# Reading a nanobody interface on a DUF1187 domain-containing protein

The starting design is a 126-residue nanobody, or VHH, modelled against a DUF1187 domain-containing protein. Nothing here is measured in a lab: the structures and the effects of all mutations are computed.

Target sequence: MGTMKMAKKYQITAEVKKGDQEWASVALNRDSPMTEESLAKSFATVKKGFGNSKIDVQVRNFECVKV

Starting design: QVQLQESGGGLVQAGGSLRLSCAASERLSSLGAIGWFRQGPGKEREFAAAIEFGEDILYYADSVKGRFTISRDNDKNTVYLQMNSLKPDDTAVYYCAATRKSGDGFDTRPRSMDYWGQGTQVTVSS

Predicted complex (target, then binder):
């Protein structure tokens, strides 16, 4: 039987666009608050392989709500 | 090599609900993400929803946001897609897919996925 986890304190929602991908709605729950800048950095892909430097990330409709 | 098996598809009237299941042949903790993609008649395969394991970051396409909910059961190595308020435009073959990549954010493109299920048909009638 698994351990019951405590409920997370914050719900983060936003819309995110990575490079040329389509916009997607994202949701996650955390014990600590998060900023729009931190969310954008978490989706930025460090360059991998040759030729690529980094992926632009756009964020909109960012919300961080205590729950 | 991961095997993925979808189930739960079927025929439902508009406004109805279905729950799809994607059972993986190994623990979800060994995967980076599982996503649901769909291919409607005459259309290309498109992203619908995904869960990136770890913090369990949930992703939804605009067309399903607010109506579909993705979740998981680690004990069963299974990811679920709860589909509510179904519309005829939701008619498609639904595929689950998995990738071992983690930590880079989910890539919504079908070619980013490493493993695919065989698909399950969802038909929404008026």
């Amino acid at each position: 039987m698994g351990t019951m986890k405590m409920a997370k304190k914050y719900q983060i929602t936003a819309e995110v666009k990575k490079g040329d991908q389509e916009w997607a709605s994202v949701a996650l729950n955390r014990d600590s608050p998060m900023t729009e800048e931190s969310l954008a950095k978490s989706f930025a892909t460090v360059k991998k392989g040759f030729g690529n430097s980094k992926i632009d990330v756009q964020v909109r409709n960012f919300e961080c709500v205590k729950v | 090599q991961v095997q993925l098996q979808e189930s739960g598809g079927g025929l439902v009237q508009a406004g109805g609900s279905l729950r799809l299941s994607c059972a993986a042949s190994e623990r979800l903790s060994s995967l980076g993400a599982i996503g649901w993609f769909r291919q409607g008649p005459g259309k290309e395969r498109e992203f619908a929803a995904a869960i990136e394991f770890g913090e369990d970051i949930l992703y939804y396409a605009d067309s399903v946001k607010g109506r579909f909910t993705i979740s998981r059961d680690n004990d069963k190595n299974t990811v679920y897609l709860q589909m509510n308020s179904l519309k005829p435009d939701d008619t498609a073959v639904y595929y689950c897919a998995a990738t071992r990549k983690s930590g880079d954010g989910f890539d919504t493109r079908p070619r980013s996925m490493d493993y695919w299920g065989q698909g399950t048909q969802v038909t929404v009638s008026s």

Numbering runs sequentially along each chain and follows no antibody scheme.

The nanobody's CDR2 loop and adjoining framework lie along a target strand, with Leu58 and Tyr60 making backbone-to-backbone hydrogen bonds to target Ala27 and Ser25. Ile57 rests on target Leu28, while Tyr59 covers target Val26 and the helix residue Phe43. Glu55 and Lys65 form salt bridges with target Arg30 and Glu15, respectively, and the binder's Asp62 sits near the like charge of Glu15. In CDR3, Asp104 hydrogen-bonds through its backbone to target Lys18, and Asp107 and Thr108 hydrogen-bond to target Gln21.

Each trial mutates the best nanobody so far, called the parent sequence, and is compared with it.

## 1. Isoleucine 57 to valine

Predicted binding after changing isoleucine 57 to valine is about unchanged. Valine is one carbon shorter but still rests on target Leu28, so that carbon seems to contribute little. The parent sequence keeps isoleucine.

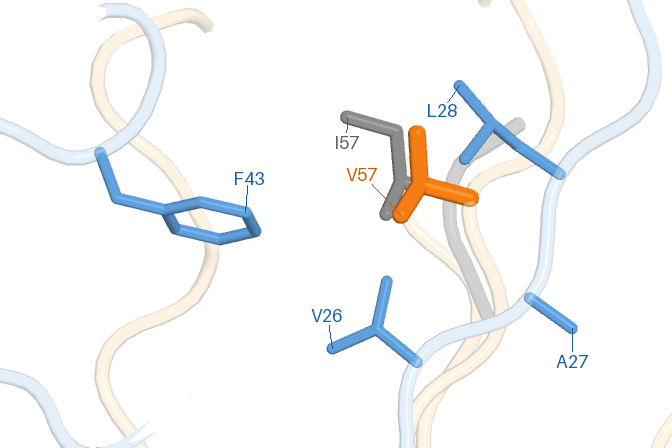
Isoleucine 57 to valine near target Val26, Leu28 and Phe43, with the old side chain gray, the new one orange and target residues blue. Throughout, dashed lines are the polar contacts of just the one model drawn; only those that persist from model to model count as bonds in the text.

## 2. Tyrosine 59 to histidine

Modelled binding under tyrosine 59 to histidine is severely impaired. The variant cannot be placed reliably on the target, so its contacts are unknown. A smaller, more polar ring is probably a poor cover for the hydrophobic target pair Val26 and Phe43. Tyrosine stays.

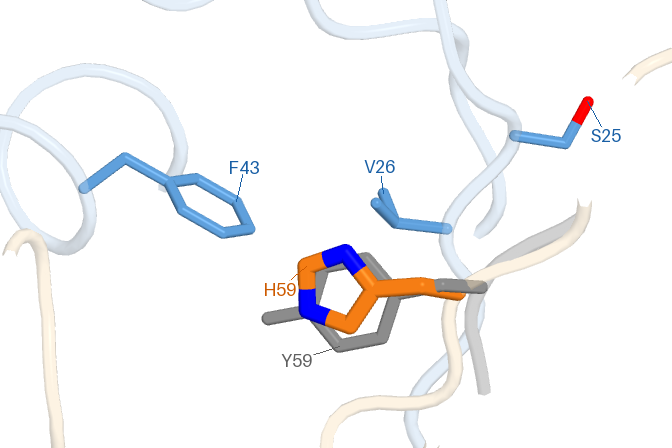
Tyrosine 59 to histidine, with target Ser25, Val26 and Phe43.

## 3. Glutamate 55 to valine, aspartate 56 to methionine

For predicted binding, glutamate 55 to valine with aspartate 56 to methionine is detrimental. Valine loses the salt bridge to target Arg30 and finds no lasting contact. Methionine only grazes target Ala27 and Leu28, where aspartate grazed Ala27. The lost charge pair is a likely cause, though the mutations are not separated. Neither is kept.

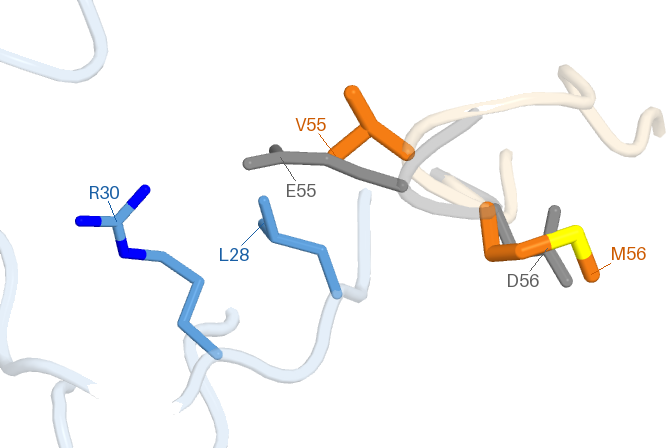
Glutamate 55 to valine and aspartate 56 to methionine, with target Leu28 and Arg30.

## 4. Tyrosine 59 to aspartate

Computed binding after tyrosine 59 to aspartate is sharply reduced, and no dependable binding arrangement emerges. Aspartate offers a short, charged group where a ring lay against target Val26 and Phe43. Burying a charge on nonpolar surface is costly, which may explain the result. The parent sequence stands.

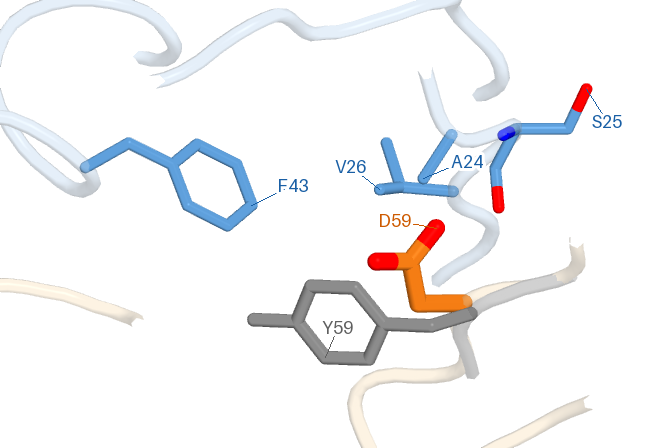
Tyrosine 59 to aspartate near target Val26 and Phe43, with the variant laid onto the earlier design's pose.

## 5. Leucine 58 to isoleucine, tyrosine 59 to arginine

Under leucine 58 to isoleucine and tyrosine 59 to arginine, predicted binding is greatly impaired. The complex is too uncertain to show whether the backbone bond from position 58 to target Ala27 survives. Earlier trials cast suspicion on the loss of tyrosine, but this pair cannot settle it. Both are discarded.

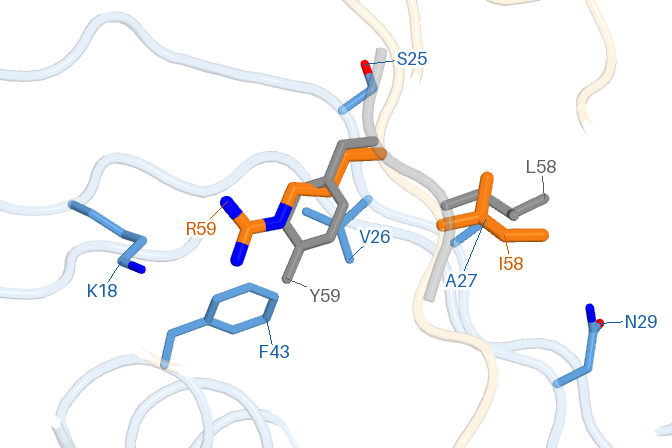
Leucine 58 to isoleucine and tyrosine 59 to arginine, with target Val26, Ala27 and Phe43.

## 6. Glutamate 55 to tyrosine, aspartate 107 to asparagine

For modelled binding, glutamate 55 to tyrosine with aspartate 107 to asparagine is highly detrimental. Tyr55 gives up the salt bridge to target Arg30 and merely brushes target Ser42, while Asn107 loses the hydrogen bond to target Gln21. The interface also shifts: Ile57 reaches target Phe43 as Tyr59 leaves it, and two CDR3 backbone bonds disappear. Removing both acids may unsettle both loops, and neither mutation is retained.

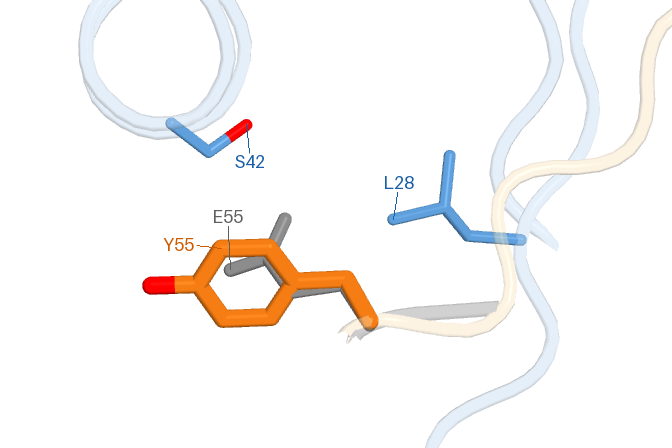
Glutamate 55 to tyrosine near target Leu28 and Ser42, with the old binder laid onto the new pose.

## 7. Phenylalanine 106 to serine

Predicted binding after phenylalanine 106 to serine is reduced. Phenylalanine only skims target Lys18 and Gln21, and serine skims Lys18 alone, so the contacts explain little. A sizeable nonpolar side chain may help support CDR3 here. Phenylalanine remains in the parent sequence.

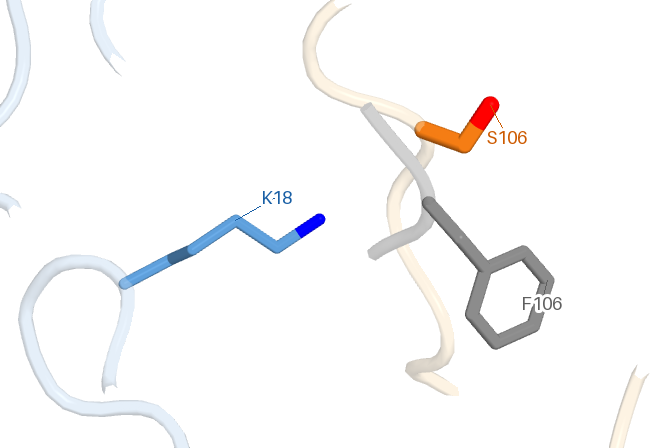
Phenylalanine 106 to serine, with target Lys18.

## 8. Tyrosine 59 to arginine

Computed binding under tyrosine 59 to arginine is badly impaired, with no trustworthy placement on the target. This mutation alone is therefore enough to account for trial 5. Histidine, aspartate and arginine all fare poorly, suggesting that target Val26 and Phe43 need a broad, largely nonpolar partner. Tyr59 stays.

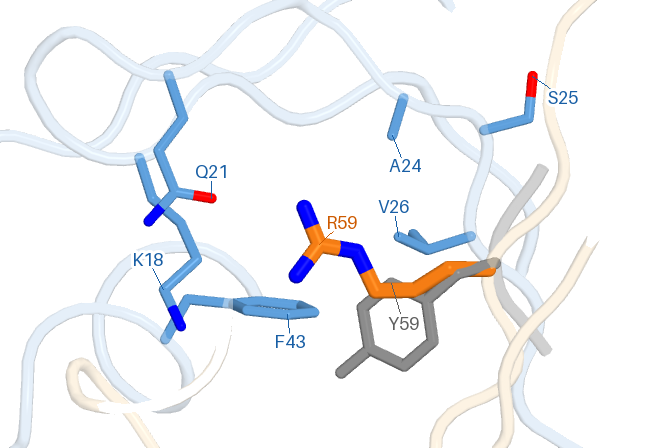
Tyrosine 59 to arginine, with target Ala24, Ser25, Val26 and Phe43.

## 9. Isoleucine 57 to alanine, aspartate 107 to histidine

For predicted binding, isoleucine 57 to alanine with aspartate 107 to histidine is strongly detrimental. Alanine still touches target Leu28, though with less surface to offer. Histidine leans on target Gln21 without aspartate's hydrogen bond, and Asp104 loses its backbone bond to target Lys18. Either mutation could be responsible, and both are dropped.

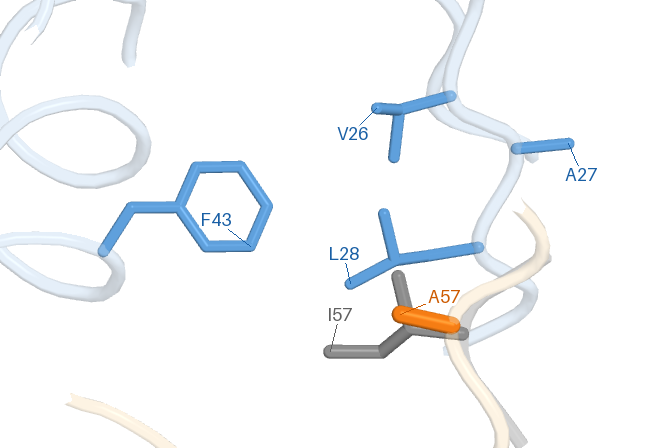
Isoleucine 57 to alanine, with target Val26, Leu28 and Phe43.

## 10. Isoleucine 57 to arginine, glycine 103 to aspartate

Modelled binding after isoleucine 57 to arginine and glycine 103 to aspartate is improved. Where isoleucine met only target Leu28, arginine also covers Val26 and Phe43 and hydrogen-bonds to Ser42. Its long hydrocarbon stem can lie on nonpolar surface while its tip finds a polar partner.

Position 103 has no lasting target contact before or after, but Asp104 now meets target Thr45, and Glu55 meets target Leu28. The credit cannot be divided, and both mutations enter the parent sequence.

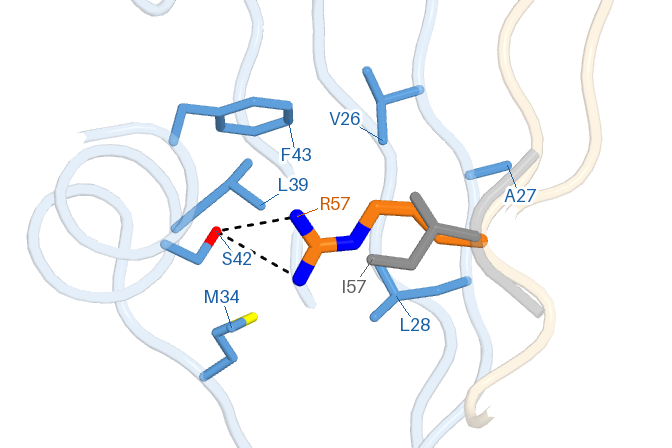
Isoleucine 57 to arginine, with target Val26, Leu28, Ser42 and Phe43.

## 11. Aspartate 104 to serine, threonine 108 to phenylalanine

Predicted binding under aspartate 104 to serine and threonine 108 to phenylalanine is roughly preserved. Ser104 loses the backbone bond to target Lys18 and the contact with Thr45. Phe108 keeps only the backbone bond to target Gln21, and Asp107 loses its bond to that residue. New packing of Phe106 on target Phe43 may offset these losses. The parent sequence is unchanged.

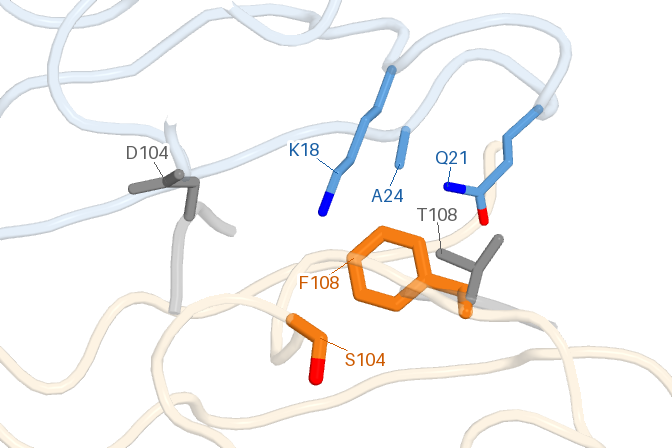
Aspartate 104 to serine and threonine 108 to phenylalanine near target Lys18, Gln21 and Ala24, with the old binder laid onto the new pose.

## 12. Aspartate 107 to serine

For computed binding, aspartate 107 to serine is detrimental. Serine makes only glancing contact with target Gln21, and a new salt bridge from Arg109 to target Asp20 does not make up the difference. This single mutation shows that aspartate matters here. Since its hydrogen bond vanished in trial 11 without a net cost, its charge or its influence on loop shape may also count. Asp107 stays.

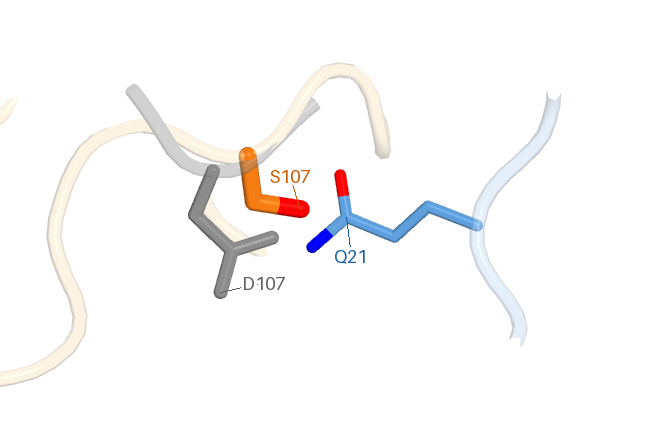
Aspartate 107 to serine, with target Gln21.

## 13. Leucine 58 to phenylalanine, aspartate 107 to arginine

Predicted binding after leucine 58 to phenylalanine and aspartate 107 to arginine is much reduced. Phe58 keeps the backbone bond to target Ala27 and adds packing there. Arg107 forfeits the hydrogen bond to target Gln21 and brings a positive charge near target Lys18. Trial 12 makes position 107 the likelier cause, without clearing Phe58. Neither is adopted.

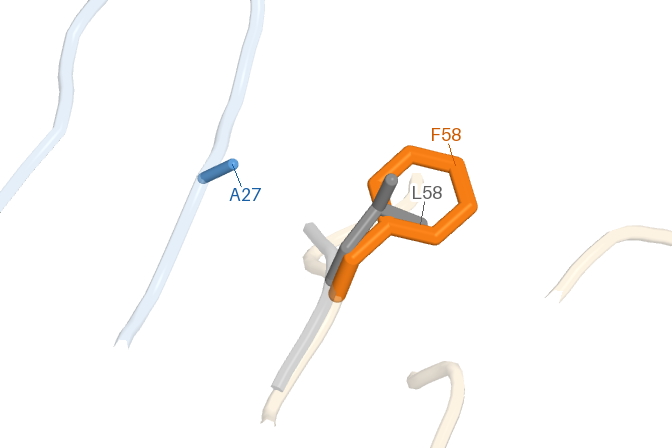
Leucine 58 to phenylalanine, with target Ala27.

## 14. Glutamate 55 to glutamine, threonine 108 to asparagine

Under glutamate 55 to glutamine and threonine 108 to asparagine, modelled binding is heavily impaired. Glutamine resembles glutamate in shape but lacks its charge, and it loses both the salt bridge to target Arg30 and the contact with Leu28. Asn108 keeps the backbone bond to target Gln21 but trades the other hydrogen bond for packing. The charge at 55 again seems important, though it is not isolated. Both are rejected.

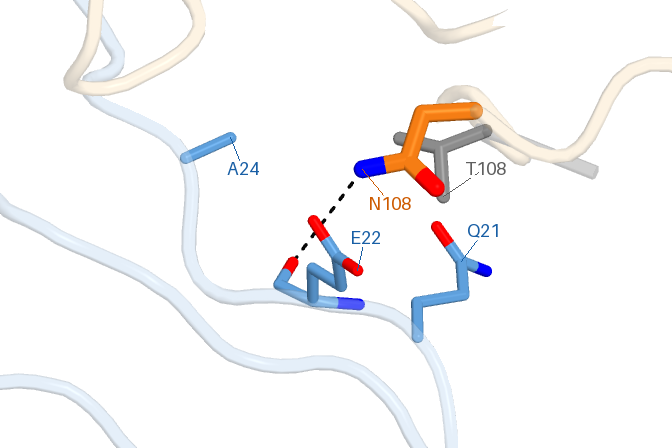
Threonine 108 to asparagine, with target Gln21, Glu22 and Ala24.

## 15. Arginine 57 to isoleucine, aspartate 104 to glycine

For predicted binding, arginine 57 to isoleucine with aspartate 104 to glycine is about neutral. Isoleucine retreats to target Leu28 alone. Glycine leaves target Thr45 but keeps the backbone bond to Lys18, which needs no side chain. This cautions against crediting trial 10 to arginine alone: Asp103 may contribute, or Gly104 may compensate here. The parent sequence keeps Arg57 and Asp104.

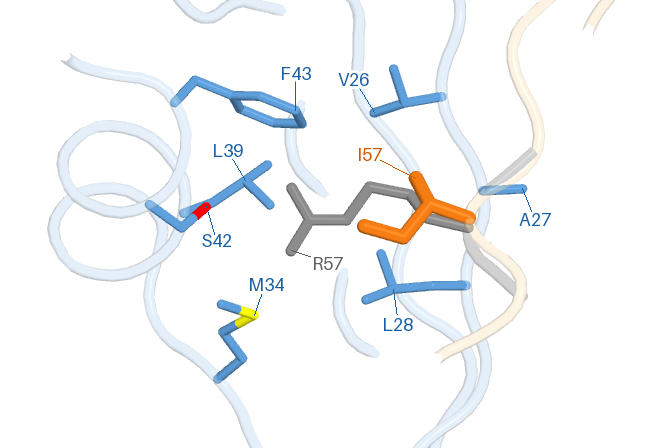
Arginine 57 to isoleucine, with target Val26, Leu28, Ser42 and Phe43.

## 16. Glycine 105 to arginine, threonine 108 to isoleucine

Computed binding after glycine 105 to arginine and threonine 108 to isoleucine is improved. Arginine lies against target Ser42 and Phe43, which glycine scarcely reached. Isoleucine exchanges threonine's hydrogen bonds for packing on target Gln21 and Glu22. Asp104 moves from target Lys18 and Thr45 to Val46 and the backbone of Lys47. Greater buried surface plausibly outweighs the lost bonds, and the two mutations join the parent sequence together.

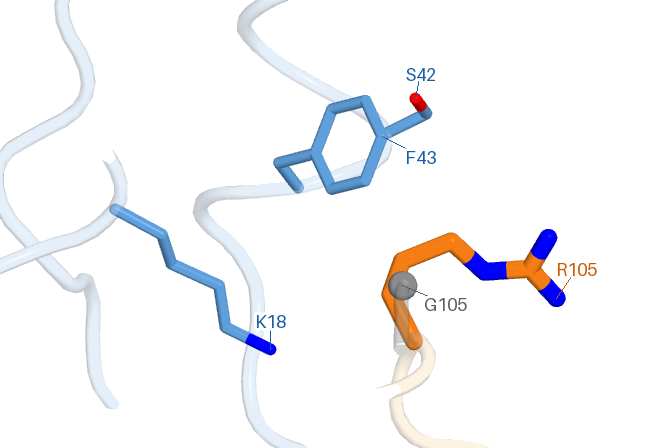
Glycine 105 to arginine, with target Lys18, Ser42 and Phe43.

## 17. Arginine 105 to tyrosine, phenylalanine 106 to tyrosine

Predicted binding under arginine 105 to tyrosine and phenylalanine 106 to tyrosine is severely impaired. Tyr105 leaves target Ser42 and Phe43 for target Ile55. Tyr106 gains a backbone bond to target Lys18, but Ile108 loses target Glu22. A rigid ring may be unable to follow arginine's path to the helix, or the added hydroxyl at 106 may fit poorly. Neither is kept.

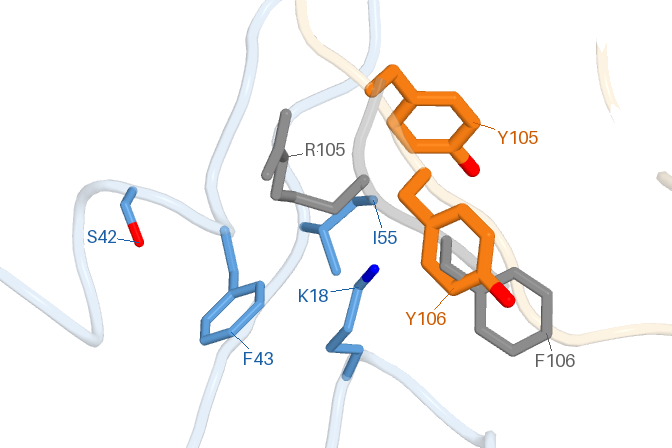
Arginine 105 to tyrosine and phenylalanine 106 to tyrosine, with target Lys18, Ser42, Phe43 and Ile55.

## 18. Aspartate 103 to tyrosine, aspartate 107 to asparagine

For modelled binding, aspartate 103 to tyrosine with aspartate 107 to asparagine is very detrimental. Asp103 by now touches target Lys47, and tyrosine keeps that contact without the complementary charge. Asn107 again loses the hydrogen bond to target Gln21, while Arg105 slips from target Ser42 and Ile108 from Glu22. Removing two acids near target lysines may be costly. Both aspartates stay.

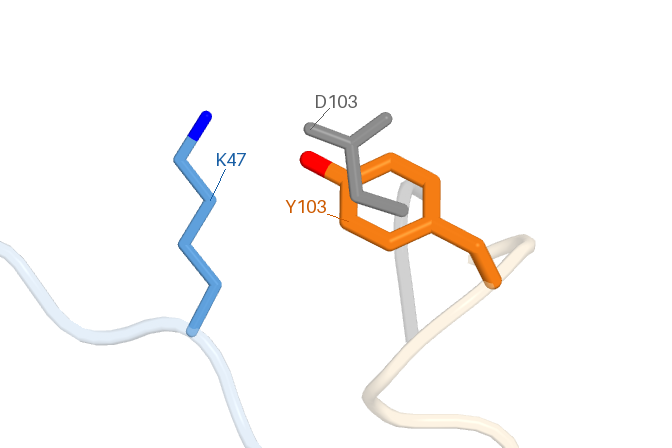
Aspartate 103 to tyrosine, with target Lys47.

## 19. Phenylalanine 106 to methionine

Predicted binding after phenylalanine 106 to methionine is improved. The ring only grazed target Lys18, whereas methionine nestles against Val16, Lys18 and Phe43 and makes a backbone hydrogen bond to Gln21. The gain comes even though Asp104 lets go of target Val46 and Lys47, and Asp107 loses its bond to Gln21. Methionine is nonpolar, unlike serine, and more flexible than a ring, which probably lets it fit this recess. It is carried forward.

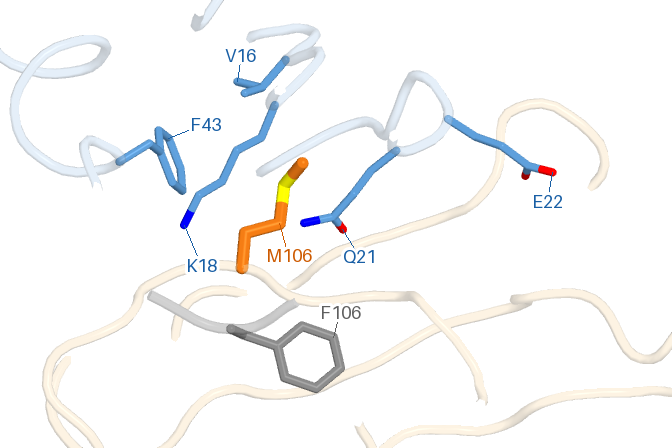
Phenylalanine 106 to methionine, with target Val16, Lys18, Gln21 and Phe43.

## What this target wants from a binder

The best design overall comes from trial 19 and carries Arg57, Asp103, Arg105, Met106 and Ile108. Its predicted binding is far better than the starting design's, and its interface is modelled with confidence.

Final design: QVQLQESGGGLVQAGGSLRLSCAASERLSSLGAIGWFRQGPGKEREFAAAIEFGEDRLYYADSVKGRFTISRDNDKNTVYLQMNSLKPDDTAVYYCAATRKSDDRMDIRPRSMDYWGQGTQVTVSS

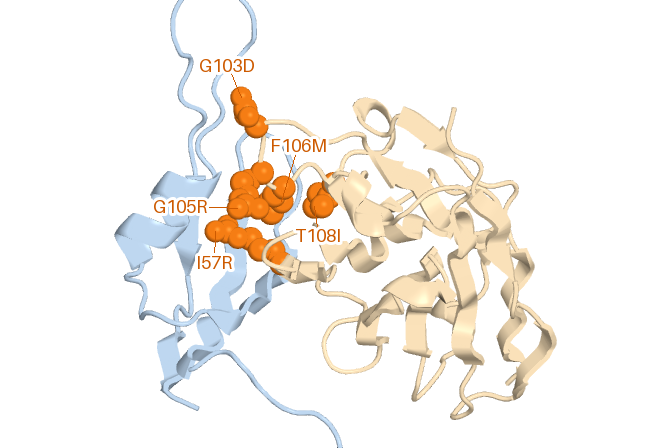
The whole final complex, with the target pale blue, the binder pale orange and the side chains that differ from the start as orange spheres.

The predictions favor a binder that pairs its backbone with the target strand, through positions 58 and 60, and covers the nonpolar surface around target Phe43. Tyr59 is the clearest anchor, lying on target Val26 and Phe43. From CDR3, a flexible nonpolar side chain at 106 suits target Val16, Lys18 and Phe43.

Other preferences rest on paired mutations and are less certain: a long arginine at 105 reaching target Phe43, isoleucine at 108 against target Gln21 and Glu22, and an acid at 55 facing target Arg30. Position 57 accepts a branched hydrophobic residue on target Leu28, or an arginine that also reaches Ser42. Aspartate at 103 may help, while position 104 appears tolerant of small residues.

The predictions argue against histidine or a charged residue at 59, serine at 106, and tyrosines at 105 and 106 together. They also favor keeping Glu55 and Asp107: every variant that replaces either fares worse, even though Asp107's hydrogen bond is absent from the final model.